Client: What are the two sequences?

Consultant: The target is an archaeal dihydrofolate reductase: MIAIVVAMTKKGKVIGKDGRLPWDIPEELSHFRKLTKGGAIIMGRKTYESIGHPLPGRPNIVVSRNAGKVPGCEVAGSVPEAVEMAKKHHRDIFIIGGAQIARESFALADTMMLSYIRKDYPGDTFFPEFAEKEWAVEERRDFPEFEFVVYRKRH

The starting design is a 65-residue minibinder: EKDRIFVYYFKVKLNNGEYLFLYFKHRGKKHSRTRAKLVILDYLEEKGLKADAKDVKLEIKEVKQ

Predicted structure:
């Protein structure tokens, strides 16, 4: 499984402001951690810098055009390269953002696991538009502060 | 912003009811509260310690030079 895992505001699809998440929702954090546990992680350089640490106990692959090393992570020059590197670990693959990485991942992912935050938050970074006709809703779950939706790619 | 230093003070109630107090220093851009909590929860899990996200209290202070 190659899954995009991202939280955004339901209205406006905000995923960040000034390189940070504008919300603090413990139940969504717990949900994210459960979804991605034990999988290989792909993230952009800016997302890695915002987290500041590799996610322990699993492969972490950072997408960056710069050749610099990232301690505790593998580095790929592109999303397709990162996916090929991640496949070698024989685990589910989770692409966790940001916006540019998600945009480049729609062609490669078979699944999207999206959290839609109910409250409005201002932001400067947004989840990219995707061809909704290419994706089928497989699951919806309501939480007090967000709706969780699983999409599967149609053939 | 690359030379700014932030200290993240955590008070964590573990699932066994015990409290753990710890801190990290980070040079660079300030983390969001959610991402700082992600880091500490994953760190604790690696050490075999269990806590829920709701049981993590966080205070962030900038170190002034």
């Amino acid at each position: 499984m190659i899954a995009i895992v991202v939280a955004m505001t339901k209205k406006g699809k905000v995923i960040g402001k000034d390189g940070r998440l504008p919300w603090d929702i413990p139940e969504e954090l717990s949900h994210f951690r459960k979804l991605t546990k034990g999988g290989a992680i792909i993230m952009g350089r800016k997302t890695y810098e915002s987290i500041g640490h590799p996610l322990p106990g699993r492969p972490n692959i950072v997408v960056s055009r710069n050749a610099g090393k990232v301690p505790g992570c593998e580095v790929a020059g592109s999303v397709p390269e990162a996916v090929e590197m991640a496949k070698k670990h024989h685990r589910d693959i989770f692409i966790i953002g940001g916006a540019q990485i998600a945009r480049e991942s729609f062609a490669l992912a078979d699944t999207m696991m999206l959290s839609y935050i109910r409250k409005d938050y201002p932001g400067d970074t947004f989840f990219p538009e995707f061809a909704e006709k290419e994706w089928a809703v497989e699951e919806r779950r309501d939480f007090p502060e967000f709706e969780f939706v699983v999409y599967r790619k149609r053939h | 912003e690359k030379d700014r230093i932030f200290v993240y003070y955590f008070k964590v109630k573990l699932n066994n009811g015990e409290y753990l107090f710890l801190y990290f220093k980070h040079r660079g851009k300030k983390h969001s509260r959610t991402r700082a909590k992600l880091v500490i929860l994953d760190y604790l899990e690696e050490k075999g310690l269990k806590a829920d996200a709701k049981d993590v209290k966080l205070e962030i202070k900038e170190v002034k030079q």

Client: And the site?

Consultant: The binder's first helix and its flanking loops lie against a hydrophobic patch made of the target's L21, L29, F32, I51, L55 and P56. Around it are the target's charged D24, R33, K37 and R58. All structures and effects on binding here come from a prediction model, so they are presumably reasonable guesses, not measurements.

Client: What does the binder mutation L41->V do?

Consultant: It is predicted to be deleterious. In the helix, L41 rests against the target's R33 and hydrogen-bonds to it through the backbone. The mutant has no reliable docked position, perhaps because valine is shorter and less suited to a helix.

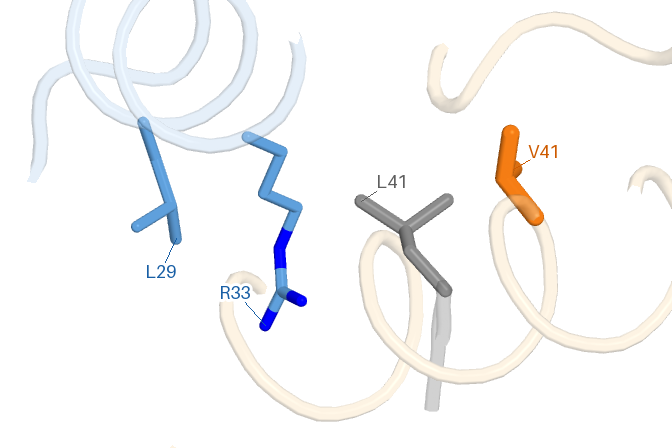
L41->V beside the target's L29 and R33, with the old side chain gray, the new one orange and target residues blue. Here and below, any dashes link polar atoms that lie close in one sampled model; the text follows the consensus of the predictions, so the two can differ.

Client: How about A53->K?

Consultant: This mutant is predicted to bind worse. The loop alanine nestles against the target's P26 and L29, whereas with lysine the model cannot place the binder confidently. A positive charge may be unwelcome near the target's R33.

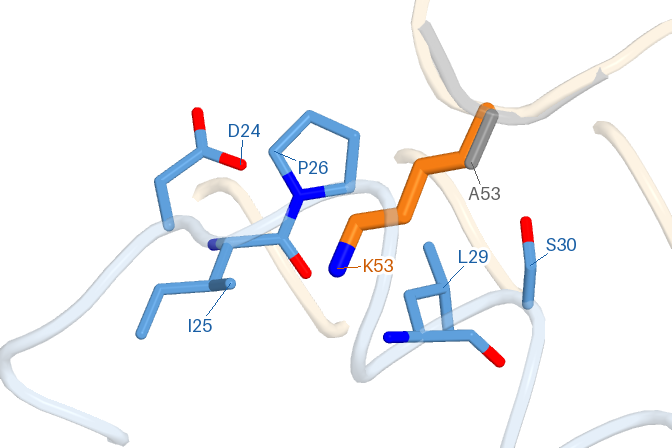
A53->K overlaid on the parent's pose, near the target's P26, L29 and S30.

Client: What of V39->I, L41->H and D42->E together?

Consultant: The combination is predicted to be damaging. All three are in the helix: V39 touches the target's H53, L41 its R33, and D42 forms salt bridges with its R33 and R58. Even with the negative charge kept, the docking becomes uncertain, and no single mutation can be blamed.

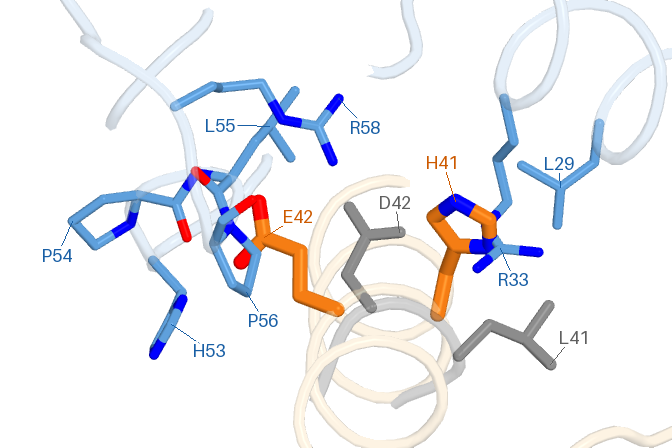
D42->E and L41->H overlaid on the parent's pose, near the target's R33, P56 and R58.

Client: And K29->M, L38->F and A53->G?

Consultant: Worse binding is predicted, with no dependable arrangement of the complex. The binder's L38 sits among the target's L29, F32, R33 and L55, where a ring might be too bulky. But methionine also cannot make K29's side-chain hydrogen bond to the target's D18 backbone, and glycine removes A53's methyl group.

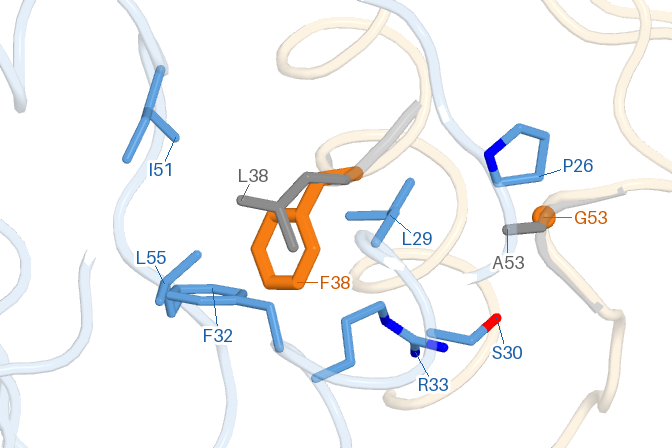
L38->F and A53->G overlaid on the parent's pose, near the target's P26, L29, F32 and L55.

Client: Suppose L38->F comes with A51->F and K54->V?

Consultant: That is also predicted to be deleterious, again without a trustworthy placement. In the binder's loop, A51 has no lasting target contact and K54 only grazes the target's P26. Suspicion falls on the shared L38->F, though no mutant isolates it.

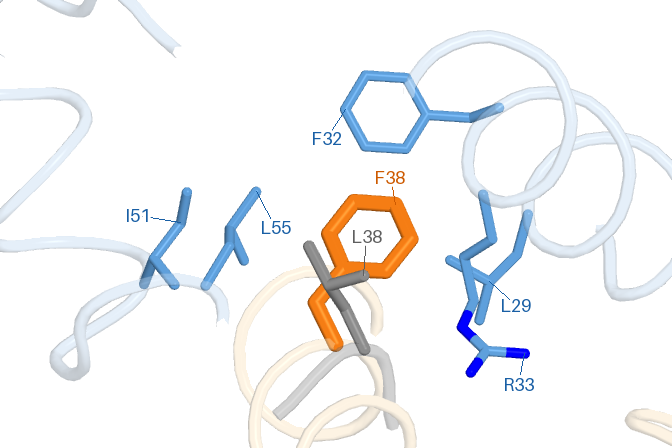
L38->F overlaid on the parent's pose, among the target's L29, F32, R33, I51 and L55.

Client: What happens with T34->S?

Consultant: It is predicted to bind better, and becomes the parent sequence. Threonine, early in the helix, lies against the target's L21 and L29 and hydrogen-bonds to its W23 backbone. Serine only brushes them, and the binder's K50 comes near the target's like-charged K37. These contacts don't explain the gain.

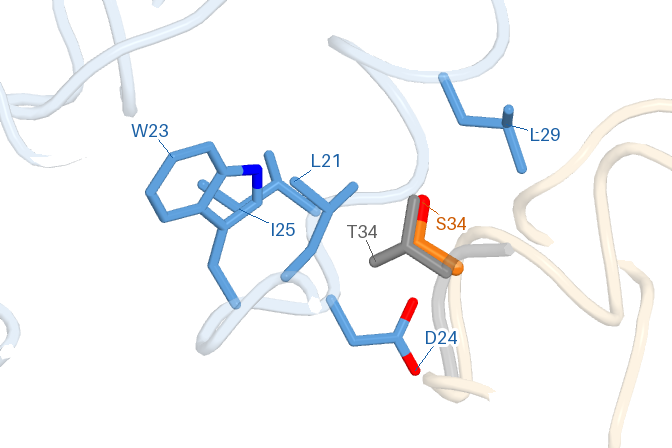
T34->S beside the target's L21, W23, D24 and L29.

Client: What about K30->Q, H31->L and S32->D?

Consultant: These loop mutations are predicted to be highly advantageous, and all three join the parent sequence. Q30, like the lysine, only skims the target's R20. L31 trades histidine's hydrogen bond to the target's S50 backbone for packing on its I51 and G52. D32 keeps serine's contacts with the target's R20 and L21, adding a hydrogen bond to the L21 backbone and a backbone-to-backbone one with the target's S50. The loop may now be better anchored, but the credit belongs to the set.

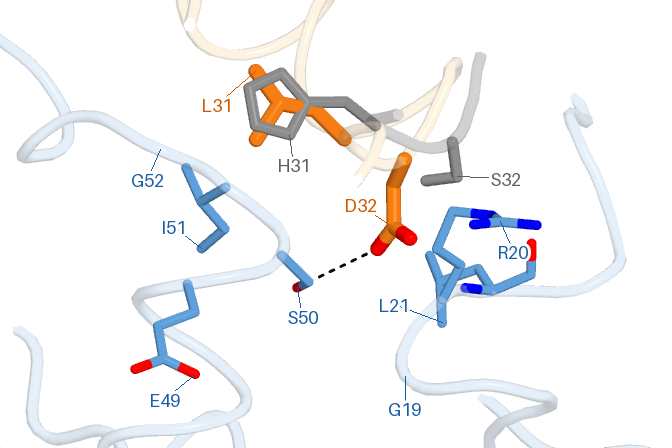
H31->L and S32->D beside the target's R20, L21, S50, I51 and G52.

Client: How does A53->V fare?

Consultant: The prediction is that it binds worse. Valine keeps alanine's contacts with the target's P26 and L29 and reaches its S30, while the binder's S34 switches from packing on the target's D24 to hydrogen-bonding with it. Nothing there clearly accounts for the loss.

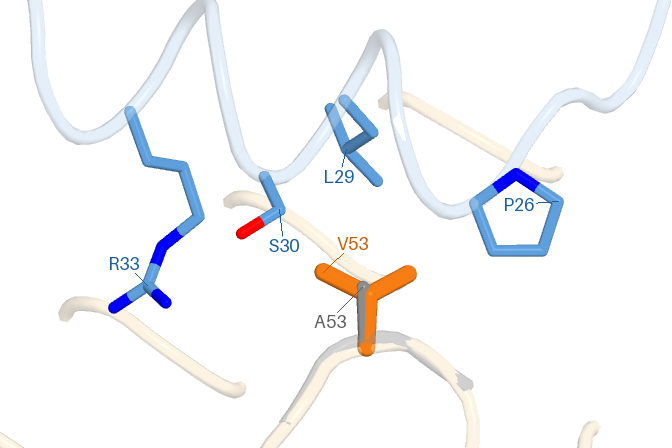
A53->V beside the target's P26, L29, S30 and R33.

Client: And D32->M?

Consultant: It is predicted to bind far worse. Methionine still lies against the target's R20 and L21, but both hydrogen bonds disappear. The binder's L31 also loses the target's I51, and V39 loses its P56. Packing alone apparently cannot replace aspartate's polar anchoring.

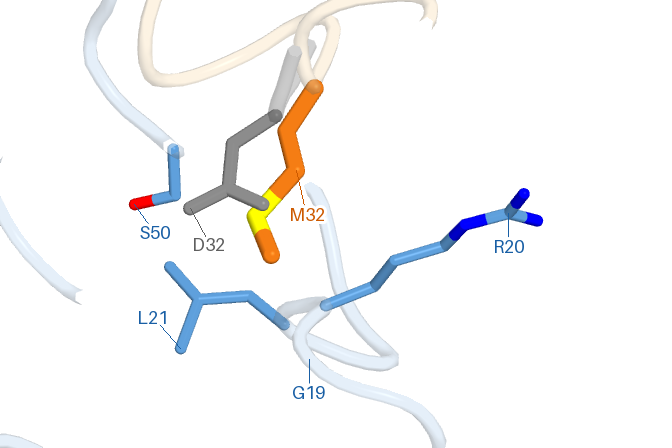
D32->M beside the target's R20, L21 and S50.

Client: What does L31->K do?

Consultant: This mutation is predicted to be damaging. Lysine hydrogen-bonds to the target's I51 backbone in place of leucine's packing on I51 and G52. Meanwhile, the binder's K29 and D32 lose their hydrogen bonds to the target's D18 and S50, respectively. The new bond seems to come at the cost of the loop's overall fit.

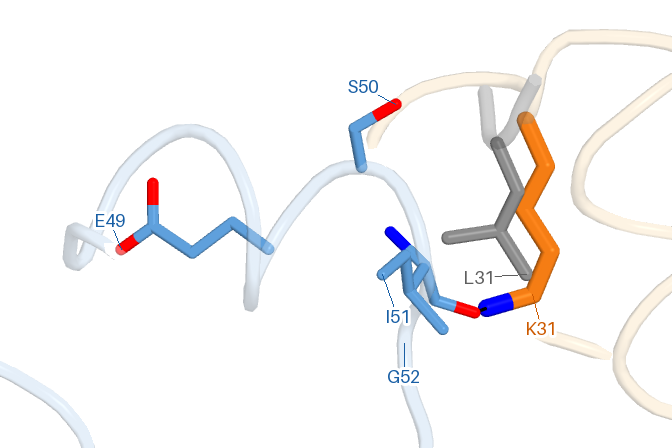
L31->K beside the target's S50, I51 and G52.

Client: What about L41->Y?

Consultant: Much worse binding is predicted. Leucine's contact with the target's R33 gives way to a complex the model cannot settle. Since both smaller valine and larger tyrosine fare poorly, this spot may need leucine's particular shape.

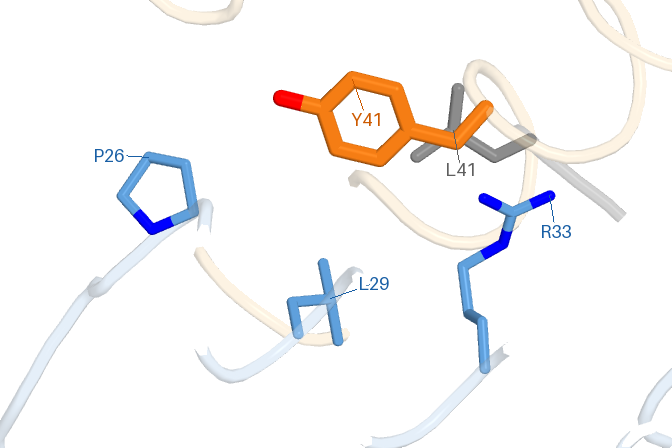
L41->Y beside the target's P26, L29 and R33.

Client: And L41->D, D42->H and K54->I together?

Consultant: They are predicted to be strongly deleterious, and the binder's position is again uncertain. The mutant gives up both the leucine against the target's R33 and the acid that pairs with its R33 and R58. Moving the negative charge one position earlier apparently doesn't compensate, though K54->I, near the target's P26, could also contribute.

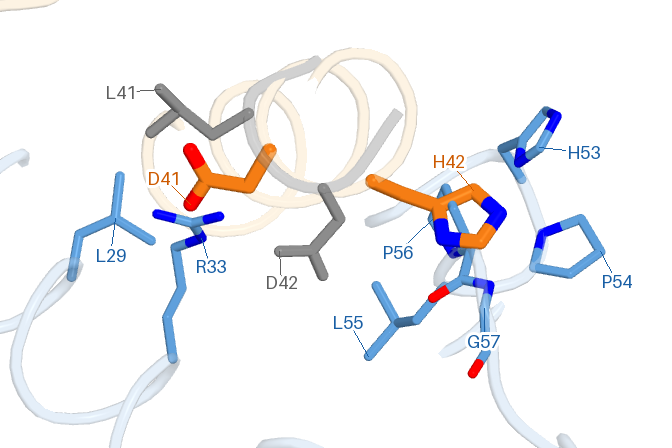
D42->H and L41->D overlaid on the parent's pose, near the target's L29, R33 and P56.

Client: How does D32->E compare with the parent sequence?

Consultant: It is predicted to bind much worse. Glutamate keeps the charge, the packing on the target's R20 and L21, and the hydrogen bond to the L21 backbone. Yet, like methionine, it loses the backbone bond with the target's S50. Aspartate's shorter reach may be what lets the loop hold both sides at once.

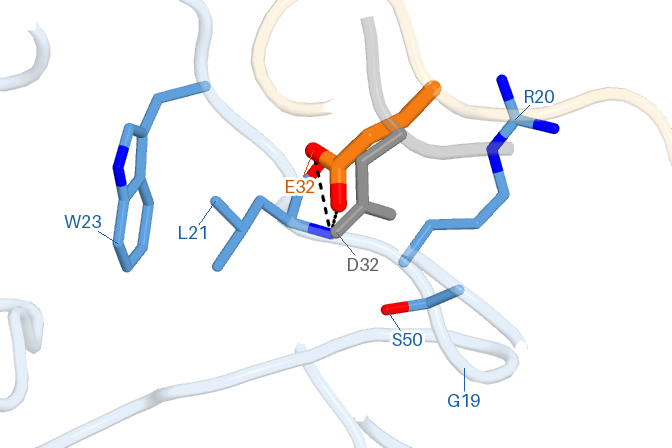
D32->E beside the target's R20, L21, W23 and S50.

Client: What of V39->S, E46->V and A51->W?

Consultant: That mutant is predicted to be severely damaging. In the helix, serine keeps valine's contact with the target's H53 but loses P56, and V46 lacks glutamate's contacts with the target's P56 and G57. W51, like alanine, hardly reaches the target's R33. The binder's K37 and L41 gain contact with the target's L29 while A53 loses it. Releasing the target's P56 loop is a plausible cause, though the mutations can't be separated.

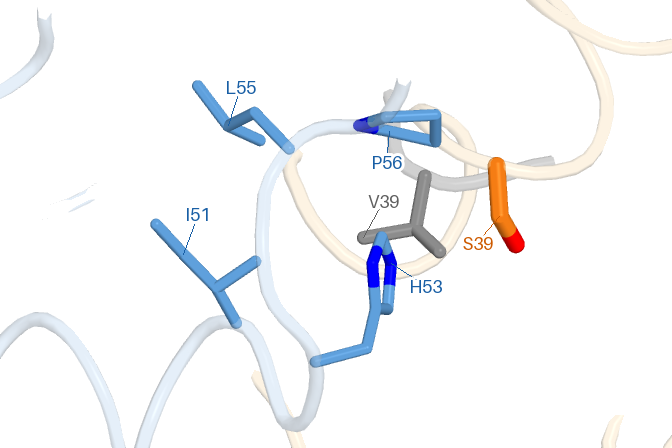
V39->S beside the target's I51, H53, L55 and P56.

Client: And R35->F?

Consultant: It is predicted to be beneficial, so it enters the parent sequence. This helix arginine lies against the target's L21 and I51 and hydrogen-bonds to its S50. Phenylalanine gives up that bond, keeps the packing and also reaches the target's F32. An aromatic ring probably suits these oily surroundings better than a charge does.

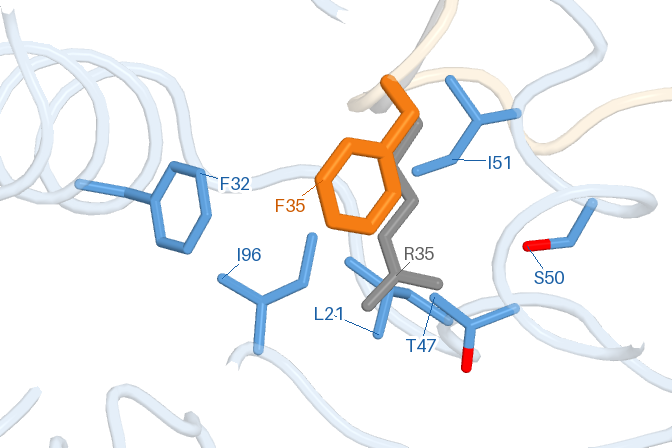
R35->F among the target's L21, F32, S50 and I51.

Client: What do V12->I, Y43->L and A53->E do?

Consultant: Together they are predicted to bind better, and all are kept. Position 12, in a binder strand, has no steady target contact either way. In the helix, L43 settles onto the target's P56, which tyrosine only grazed. E53 retains alanine's contacts with the target's P26 and L29, and adds a hydrogen bond to its S30 and a salt bridge with its R33. Lysine and valine offer no such acid, which may explain the contrast, but A53->E is never seen alone. The gain comes despite the binder's L31 losing the target's I51, and L38 losing its L55.

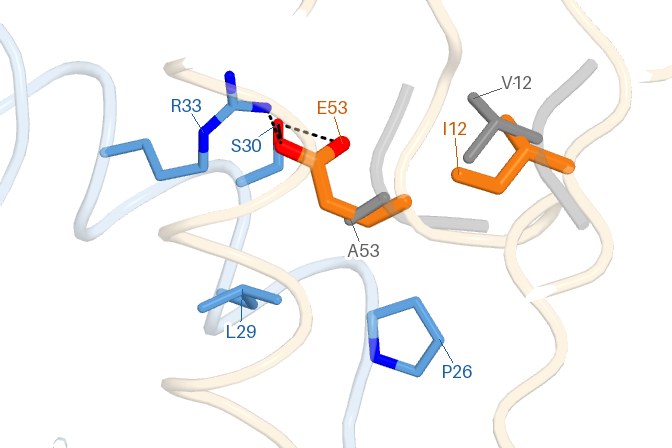
A53->E and V12->I, with the target's P26, L29, S30 and R33.

Client: Which design comes out best overall?

Consultant: That last mutant, which has a confidently modelled interface and is predicted to bind far better than the start. It carries V12->I, K30->Q, H31->L, S32->D, T34->S, R35->F, Y43->L and A53->E.

Its sequence is: EKDRIFVYYFKIKLNNGEYLFLYFKHRGKQLDRSFAKLVILDLLEEKGLKADEKDVKLEIKEVKQ

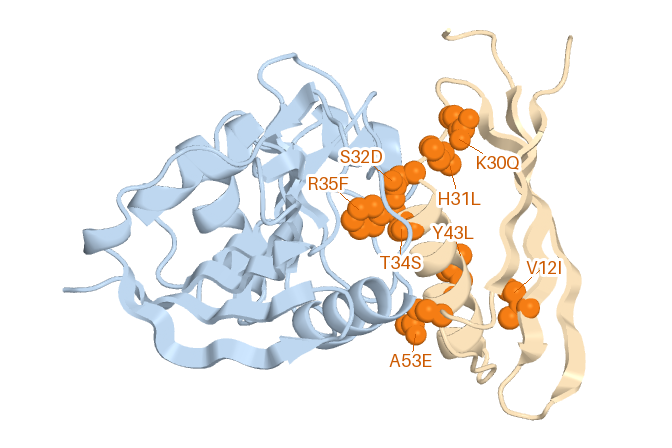
The final complex, with the target pale blue, the binder pale orange and side chains that differ from the start as orange spheres.

Client: So what does this target want from a binder?

Consultant: The predictions favor a hydrophobic helix face edged with matching charges. The binder's F35 and L38 cover the patch around the target's L29, F32 and I51. Its V39 and L43 rest on the target's P56, and L41 on the target's R33.

Binder acids meet the target's basic residues: D42 pairs with R33 and R58, E53 with R33, and E45 with K37. Conversely, the binder's R33 and K37 pair with the target's D24.

In the loop before the helix, the predictions favor the short aspartate at binder position 32, bonded to the backbones of the target's L21 and S50. They also prefer leucine to lysine at 31, and serine to threonine at 34.

They argue against longer side chains at 32, valine or tyrosine at 41, and lysine or valine at 53. Phenylalanine at 38 and replacements of V39, D42 or E46 also look risky, though that evidence comes only from combined mutations.